A tryptophan, the only one in the site, sits in a loop on a histidine triad nucleotide-binding protein from Chloroflexota. This protein is the target of a 63-residue minibinder. All structures here are computed, and computation rather than experiment decides whether a mutation strengthens, weakens or maintains binding.

Target sequence: MTKTSCILCEVAHGRAPGKIHYEDNDIAVFDNVLDWAPIMILFVPKEHISQKQLWQNKDLFHKISTLAVDIGNDICPDGFRLLSNFGSDGLQTQDHAHLHLLGGKRLGFYLNF

Starting binder: SFFKKLGFTEEDIEAAKEFAREQGFTEEDISNTPILQSLAINYFMEKGDKEKAFLLYTNKAIQ

Backbone model:
């Protein structure tokens, strides 16, 4: 199921602009709008599901996480970071599940608290 | 401002900020341009204003 008010749904289904790096029936992989690092890519299930639903779906999560590691090793051979944001304190801005890949530079330390 | 350079009015920007506050984002969050950009995309998508949403989606904030 998709949601027309969701930018990730529209990009994943080709109804909004976005450079698609990979897609199949379940997943779309495309550029992030953010450019804090030279490589910023989103791994997005085509179905509009929550972060929790993705991480609790063992087959889909295994597929997305495996794909992200494979692409990460290919385009960022010196290393990369994978992350997902959950909830308000995690600064989640999109309800539609997505996995971030960041790379192409030395990423630095984690957050300063 | 990033938004003003793209042609967004002050009314657009303030409406997007109010939408962000309704979603529980802090003033610190809203003052961060990449964060506000993401939330403004959500706002215009919710309103059905895809032209403004796509304009934001295709223009990256300063690195």
């Amino acid at each position: 199921m998709t949601k027309t008010s969701c930018i990730l749904c529209e990009v994943a289904h080709g109804r909004a602009p976005g450079k698609i790096h990979y897609e199949d029936n379940d997943i779309a992989v495309f550029d992030n709008v953010l450019d804090w690092a030279p490589i910023m890519i989103l791994f997005v299930p085509k179905e509009h599901i929550s972060q929790k639903q993705l991480w609790q779906n063992k087959d889909l999560f295994h597929k997305i996480s495996t794909l992200a590691v494979d692409i990460g090793n290919d385009i960022c051979p010196d290393g990369f970071r994978l992350l997902s944001n959950f909830g308000s304190d995690g600064l989640q801005t999109q309800d539609h599940a997505h996995l971030h890949l960041l790379g192409g530079k030395r990423l630095g330390f984690y957050l300063n608290f | 401002s990033f938004f003003k350079k793209l042609g967004f009015t002050e009314e657009d920007i303030e409406a997007a900020k109010e939408f962000a506050r309704e979603q529980g984002f802090t003033e610190e969050d809203i003052s961060n341009t990449p964060i506000l950009q993401s939330l403004a995309i959500n706002y215009f998508m919710e309103k059905g204003d895809k032209e403004k949403a796509f304009l934001l989606y295709t223009n990256k904030a300063i690195q």

At the start, the binder's fourth helix lies against target S5, I7, T93 and Q94, and its fifth against a patch that includes I7, A16 and P17. Each trial makes one mutation in the parent, the best binder so far, and is compared with it.

What does A to T at position 61 do? Predicted binding is essentially unchanged, so the parent stays. Either side chain at this loop position only grazes target D35.

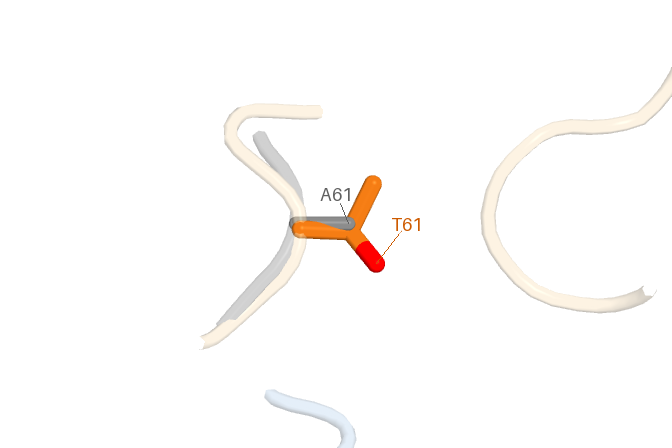
A to T at position 61, old side chain gray and new orange, with no target residue (blue in other close-ups) near enough to draw. Here and below, any dashes link polar atoms that lie close in one sampled model; the text follows the consensus of the predictions, so the two can differ.

How does K to T at position 60 fare? The modelled interaction gets stronger, and this becomes the parent. The lysine rested against target D35, whereas threonine just brushes N32 and V33. The benefit may be indirect: binder I62 gains a backbone hydrogen bond to target N32 and contact with target L42, and binder M45 reaches target C6, although binder F25 and Y57 lose contacts.

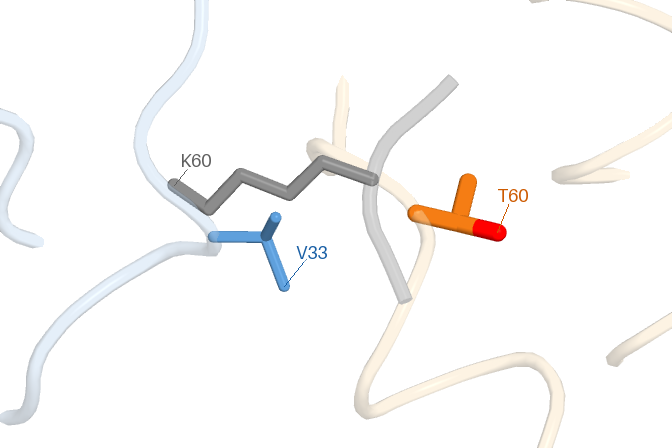
K to T at position 60 near target V33, with the old binder laid onto the new pose.

What about T to W at position 60? The predicted loss is large. No reliable placement of the binder emerges, so contacts cannot explain it.

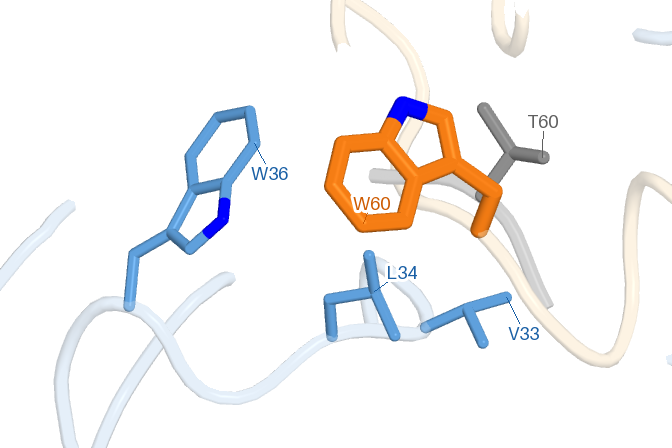
T to W at position 60, with target V33, L34 and W36.

What follows from F to S at position 54? The modelled interaction gets much weaker. From the fifth helix, phenylalanine covers target I7, A16 and P17, while serine hardly reaches P17, probably leaving this nonpolar patch exposed.

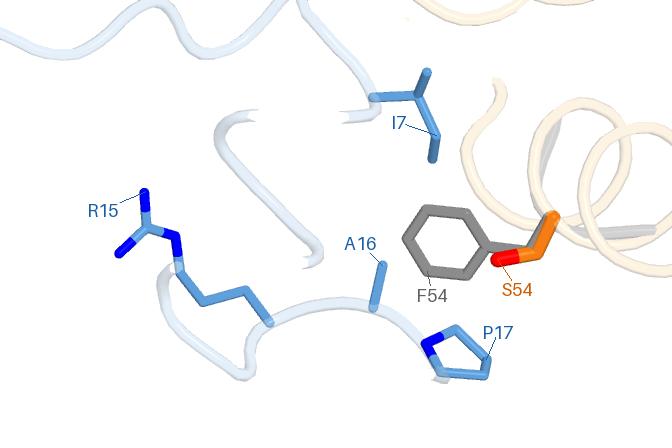
F to S at position 54, with target I7, R15, A16 and P17.

And F to Y at position 54? Predicted binding holds level, and F54 stays. Tyrosine keeps the same packing and adds a hydrogen bond to the backbone of target R15, suggesting that the ring is what matters.

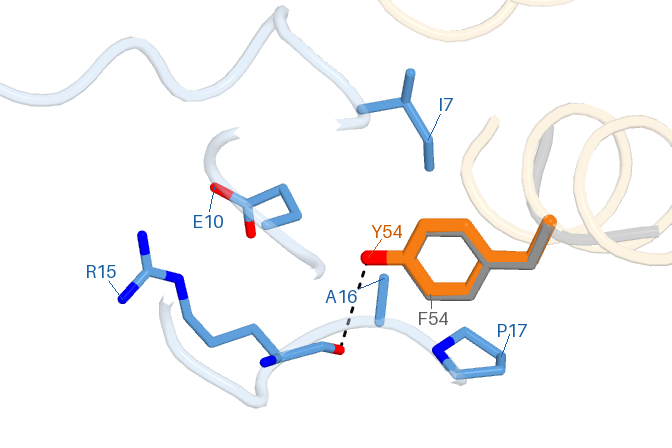
F to Y at position 54, with target I7, E10, R15, A16 and P17.

How does T to Q at position 58 compare? The modelled interaction is about the same, and the parent is retained. Both residues lie against target P17 from the fifth helix.

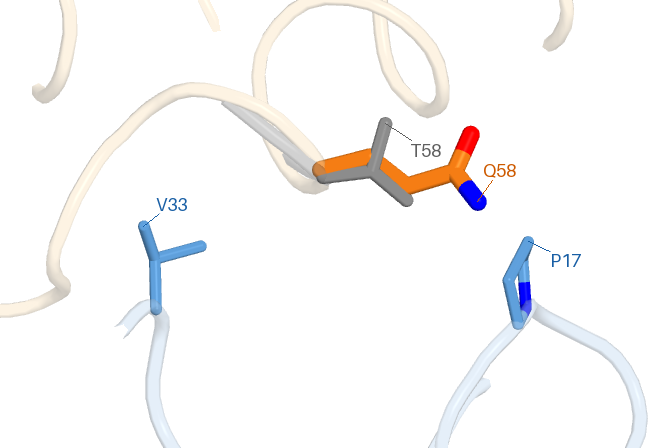
T to Q at position 58, with target P17 and V33.

What comes of T to P at position 60? It brings a predicted loss. Proline meets target D35, as the original lysine did, and several starting contacts return, while those gained by binder I62 and M45 disappear. This supports the idea that those newer contacts help.

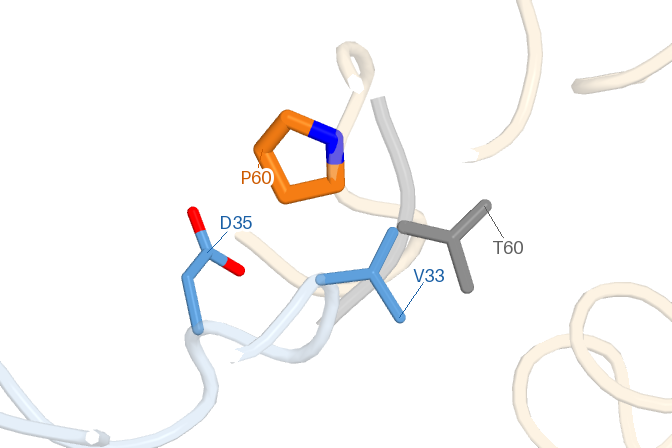
T to P at position 60 near target V33 and D35, with the old binder laid onto the new pose.

What happens with M to R at position 45? The modelled interaction weakens sharply. Methionine, on the fourth helix, nestles against target S5, C6 and I7. A charge may suit that spot poorly, but the variant has no dependable bound structure to confirm this.

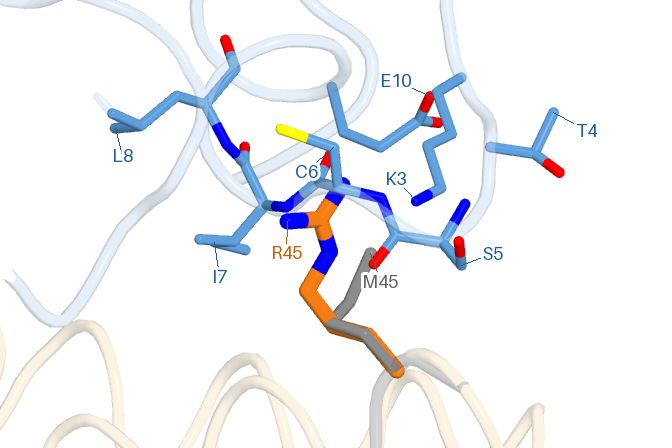
M to R at position 45, laid onto the parent's pose, near target S5, C6, I7 and E10.

What is the effect of N to K at position 59? Little changes in predicted binding, so N59 remains. Both residues merely skim target V33, and a new contact between binder F54 and target R15 brings no evident benefit.

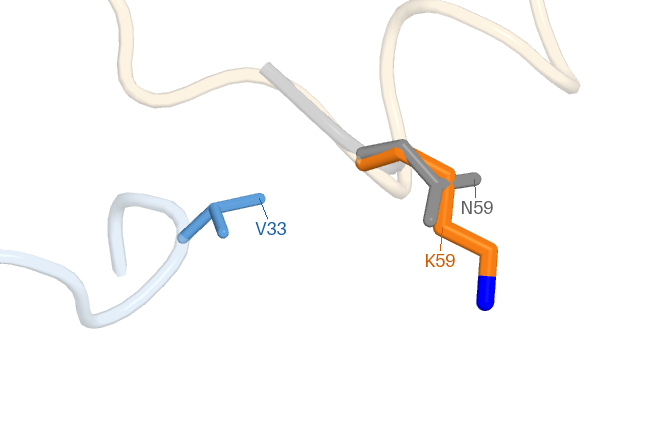
N to K at position 59, with target V33.

How does M to F at position 45 turn out? A large predicted loss results. The ring still touches target S5, C6 and I7 and adds E10, but binder F54 leaves target P17 and binder S38 loses its hydrogen bond to target T93. A rigid ring may shift the helices where flexible methionine adapts.

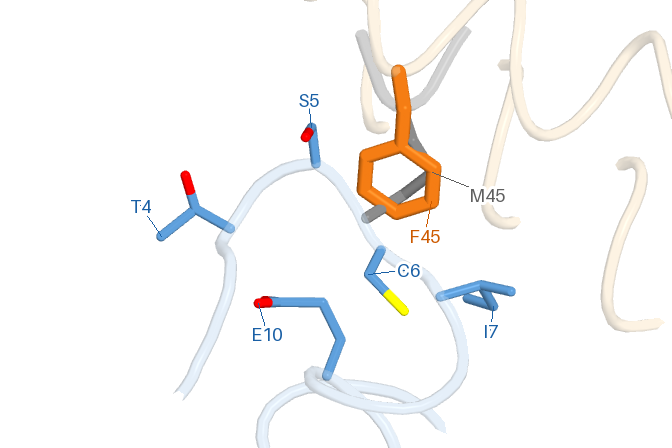
M to F at position 45, with target T4, S5, C6, I7 and E10.

What does T to L at position 60 bring? The modelled interaction is far weaker. Like threonine, leucine scarcely meets target N32 and V33. The bond from binder S38 to target T93 goes, but it also went harmlessly with glutamine at position 58, so the contacts leave this result unexplained.

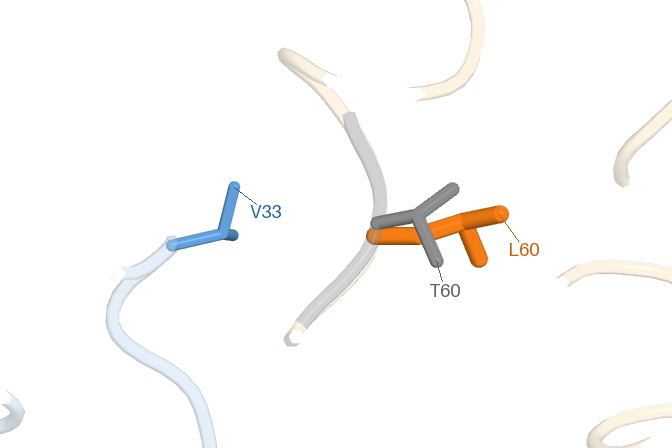
T to L at position 60, with target V33.

What about S to G at position 38? This is a predicted gain, and it is carried forward. Serine touched and hydrogen-bonded to target T93, whereas glycine bonds through its backbone to target Q94. Glycine usually costs helix stability, but here it may let the fourth helix settle closer to the target loop.

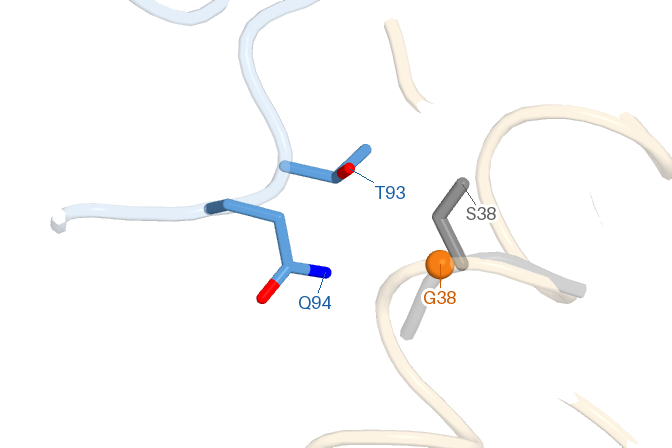
S to G at position 38, with target T93 and Q94.

Where does Q to L at position 63 lead? The modelled interaction strengthens, giving a new parent. This terminal residue still leans on target W36, while its backbone hydrogen bonding moves from target N85 and H100 to H98. Nonpolar leucine plausibly suits the tryptophan ring better, even though binder I35 loses touch with target L91.

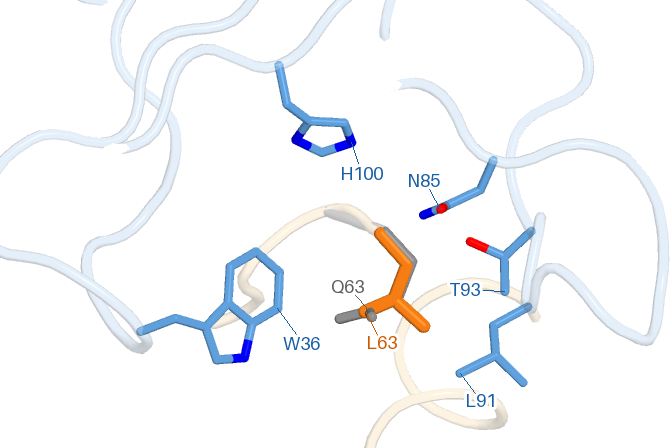
Q to L at position 63, with target W36, N85, L91, T93 and H100.

How does N to E at position 42 fare? It causes a large predicted loss. From the fourth helix, asparagine hydrogen-bonds to target Q94 and the backbone of T93. Glutamate is longer and lacks the amide's hydrogen bond donor, a possible cause, though its placement is too uncertain to tell.

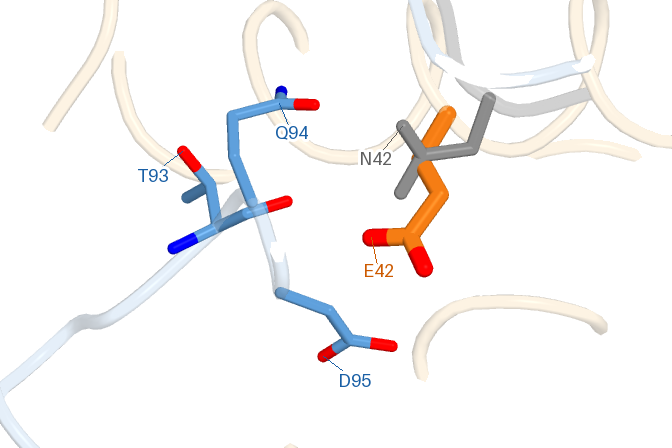
N to E at position 42, with target T93, Q94 and D95.

What does F to N at position 54 do? The modelled interaction becomes much weaker. Asparagine keeps contact with target P17 but gives up I7 and A16. As with serine, a small polar group seems unable to replace the ring.

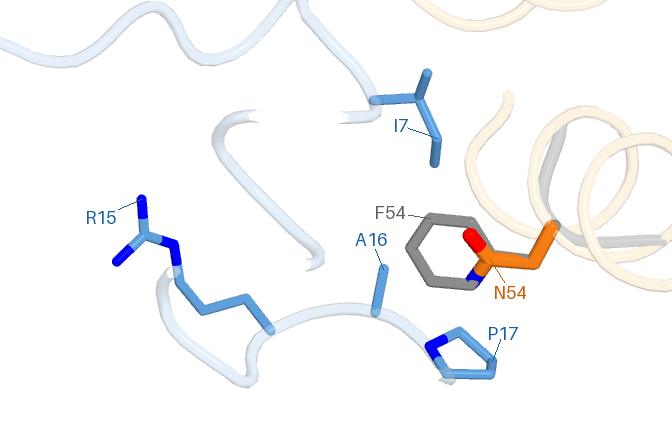
F to N at position 54, with target I7, R15, A16 and P17.

And N to R at position 42? The predicted loss is steep. Arginine trades the hydrogen bonds to target T93 and Q94 for a salt bridge with D95. Even with new packing elsewhere, that apparently cannot replace the short amide's fit.

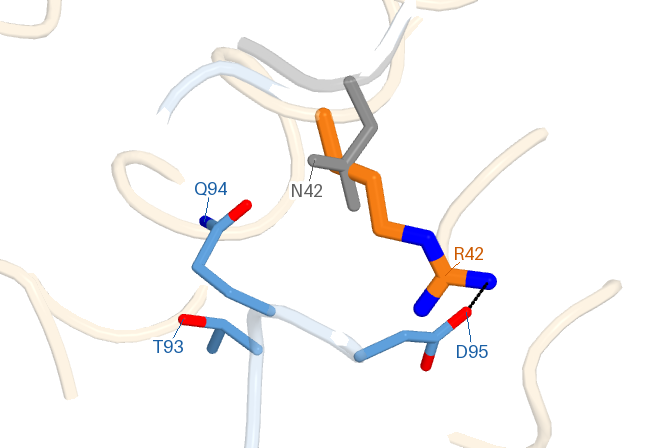
N to R at position 42, with target T93, Q94 and D95.

What results from L to D at position 63? The modelled interaction weakens greatly. The backbone now bonds to target H100 as well as H98, but packing against W36 is gone, which is the likely cost.

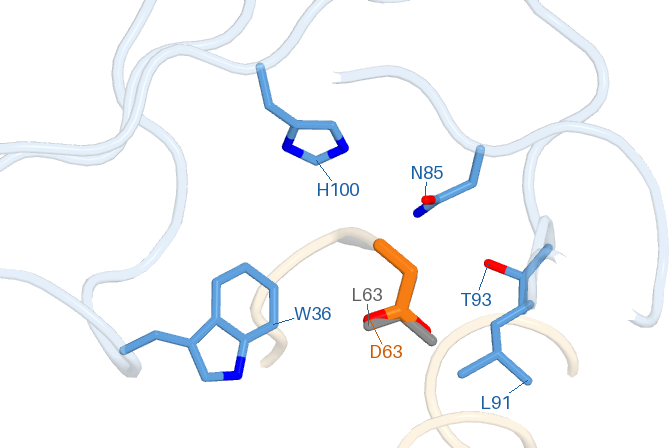
L to D at position 63, with target W36, N85, L91, T93 and H100.

How does L to R at position 63 compare? It gives a predicted loss, milder than with aspartate. Arginine keeps contact with target W36 and adds a salt bridge to D35 and backbone bonds to N85 and H100. The cost of stripping water from its charge may outweigh these additions.

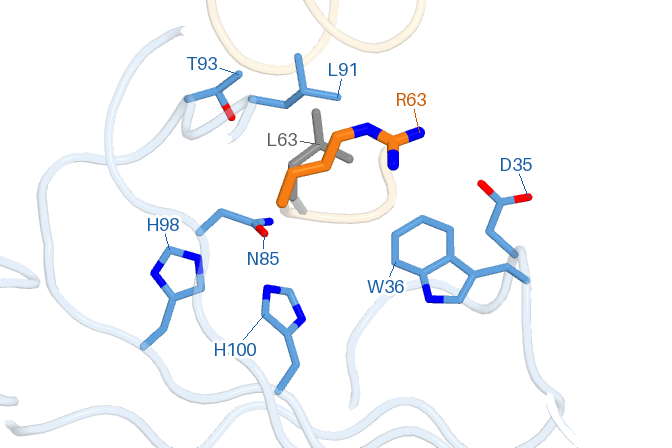
L to R at position 63, with target D35, W36, N85, H98 and H100.

The best design carries K to T at position 60, S to G at position 38 and Q to L at position 63. Its interface is confidently modelled, and its predicted interaction is far stronger than that of the starting binder.

Final binder: SFFKKLGFTEEDIEAAKEFAREQGFTEEDISNTPILQGLAINYFMEKGDKEKAFLLYTNTAIL

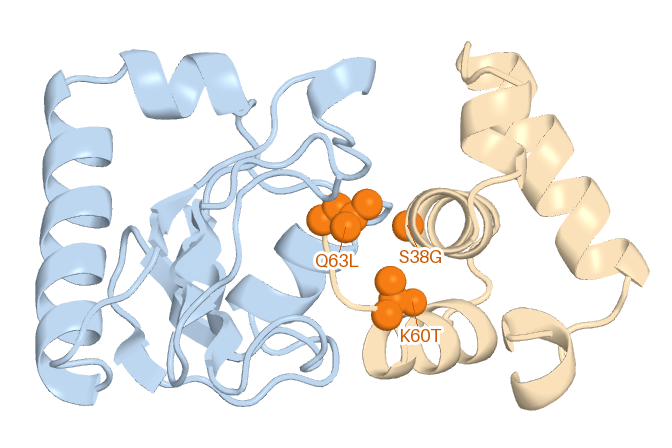
The final complex, with the target pale blue, the binder pale orange and side chains that differ from the start as orange spheres.

The predictions favor covering the target's nonpolar patch around I7, using an aromatic ring at binder position 54 and flexible methionine at 45. Against target T93 and Q94, they favor asparagine at binder position 42 and glycine over serine at 38. In the binder's tail, they favor leucine at 63 against target W36, and threonine at 60, which seems to help binder I62 reach target N32 and L42. Binder positions 58, 59 and 61 each tolerate the one mutation tried.

The computed results argue against small polar residues at binder position 54, phenylalanine or arginine at 45, charges at 42 or 63, and tryptophan, leucine or proline at 60. An extra hydrogen bond or salt bridge does not by itself ensure a predicted gain.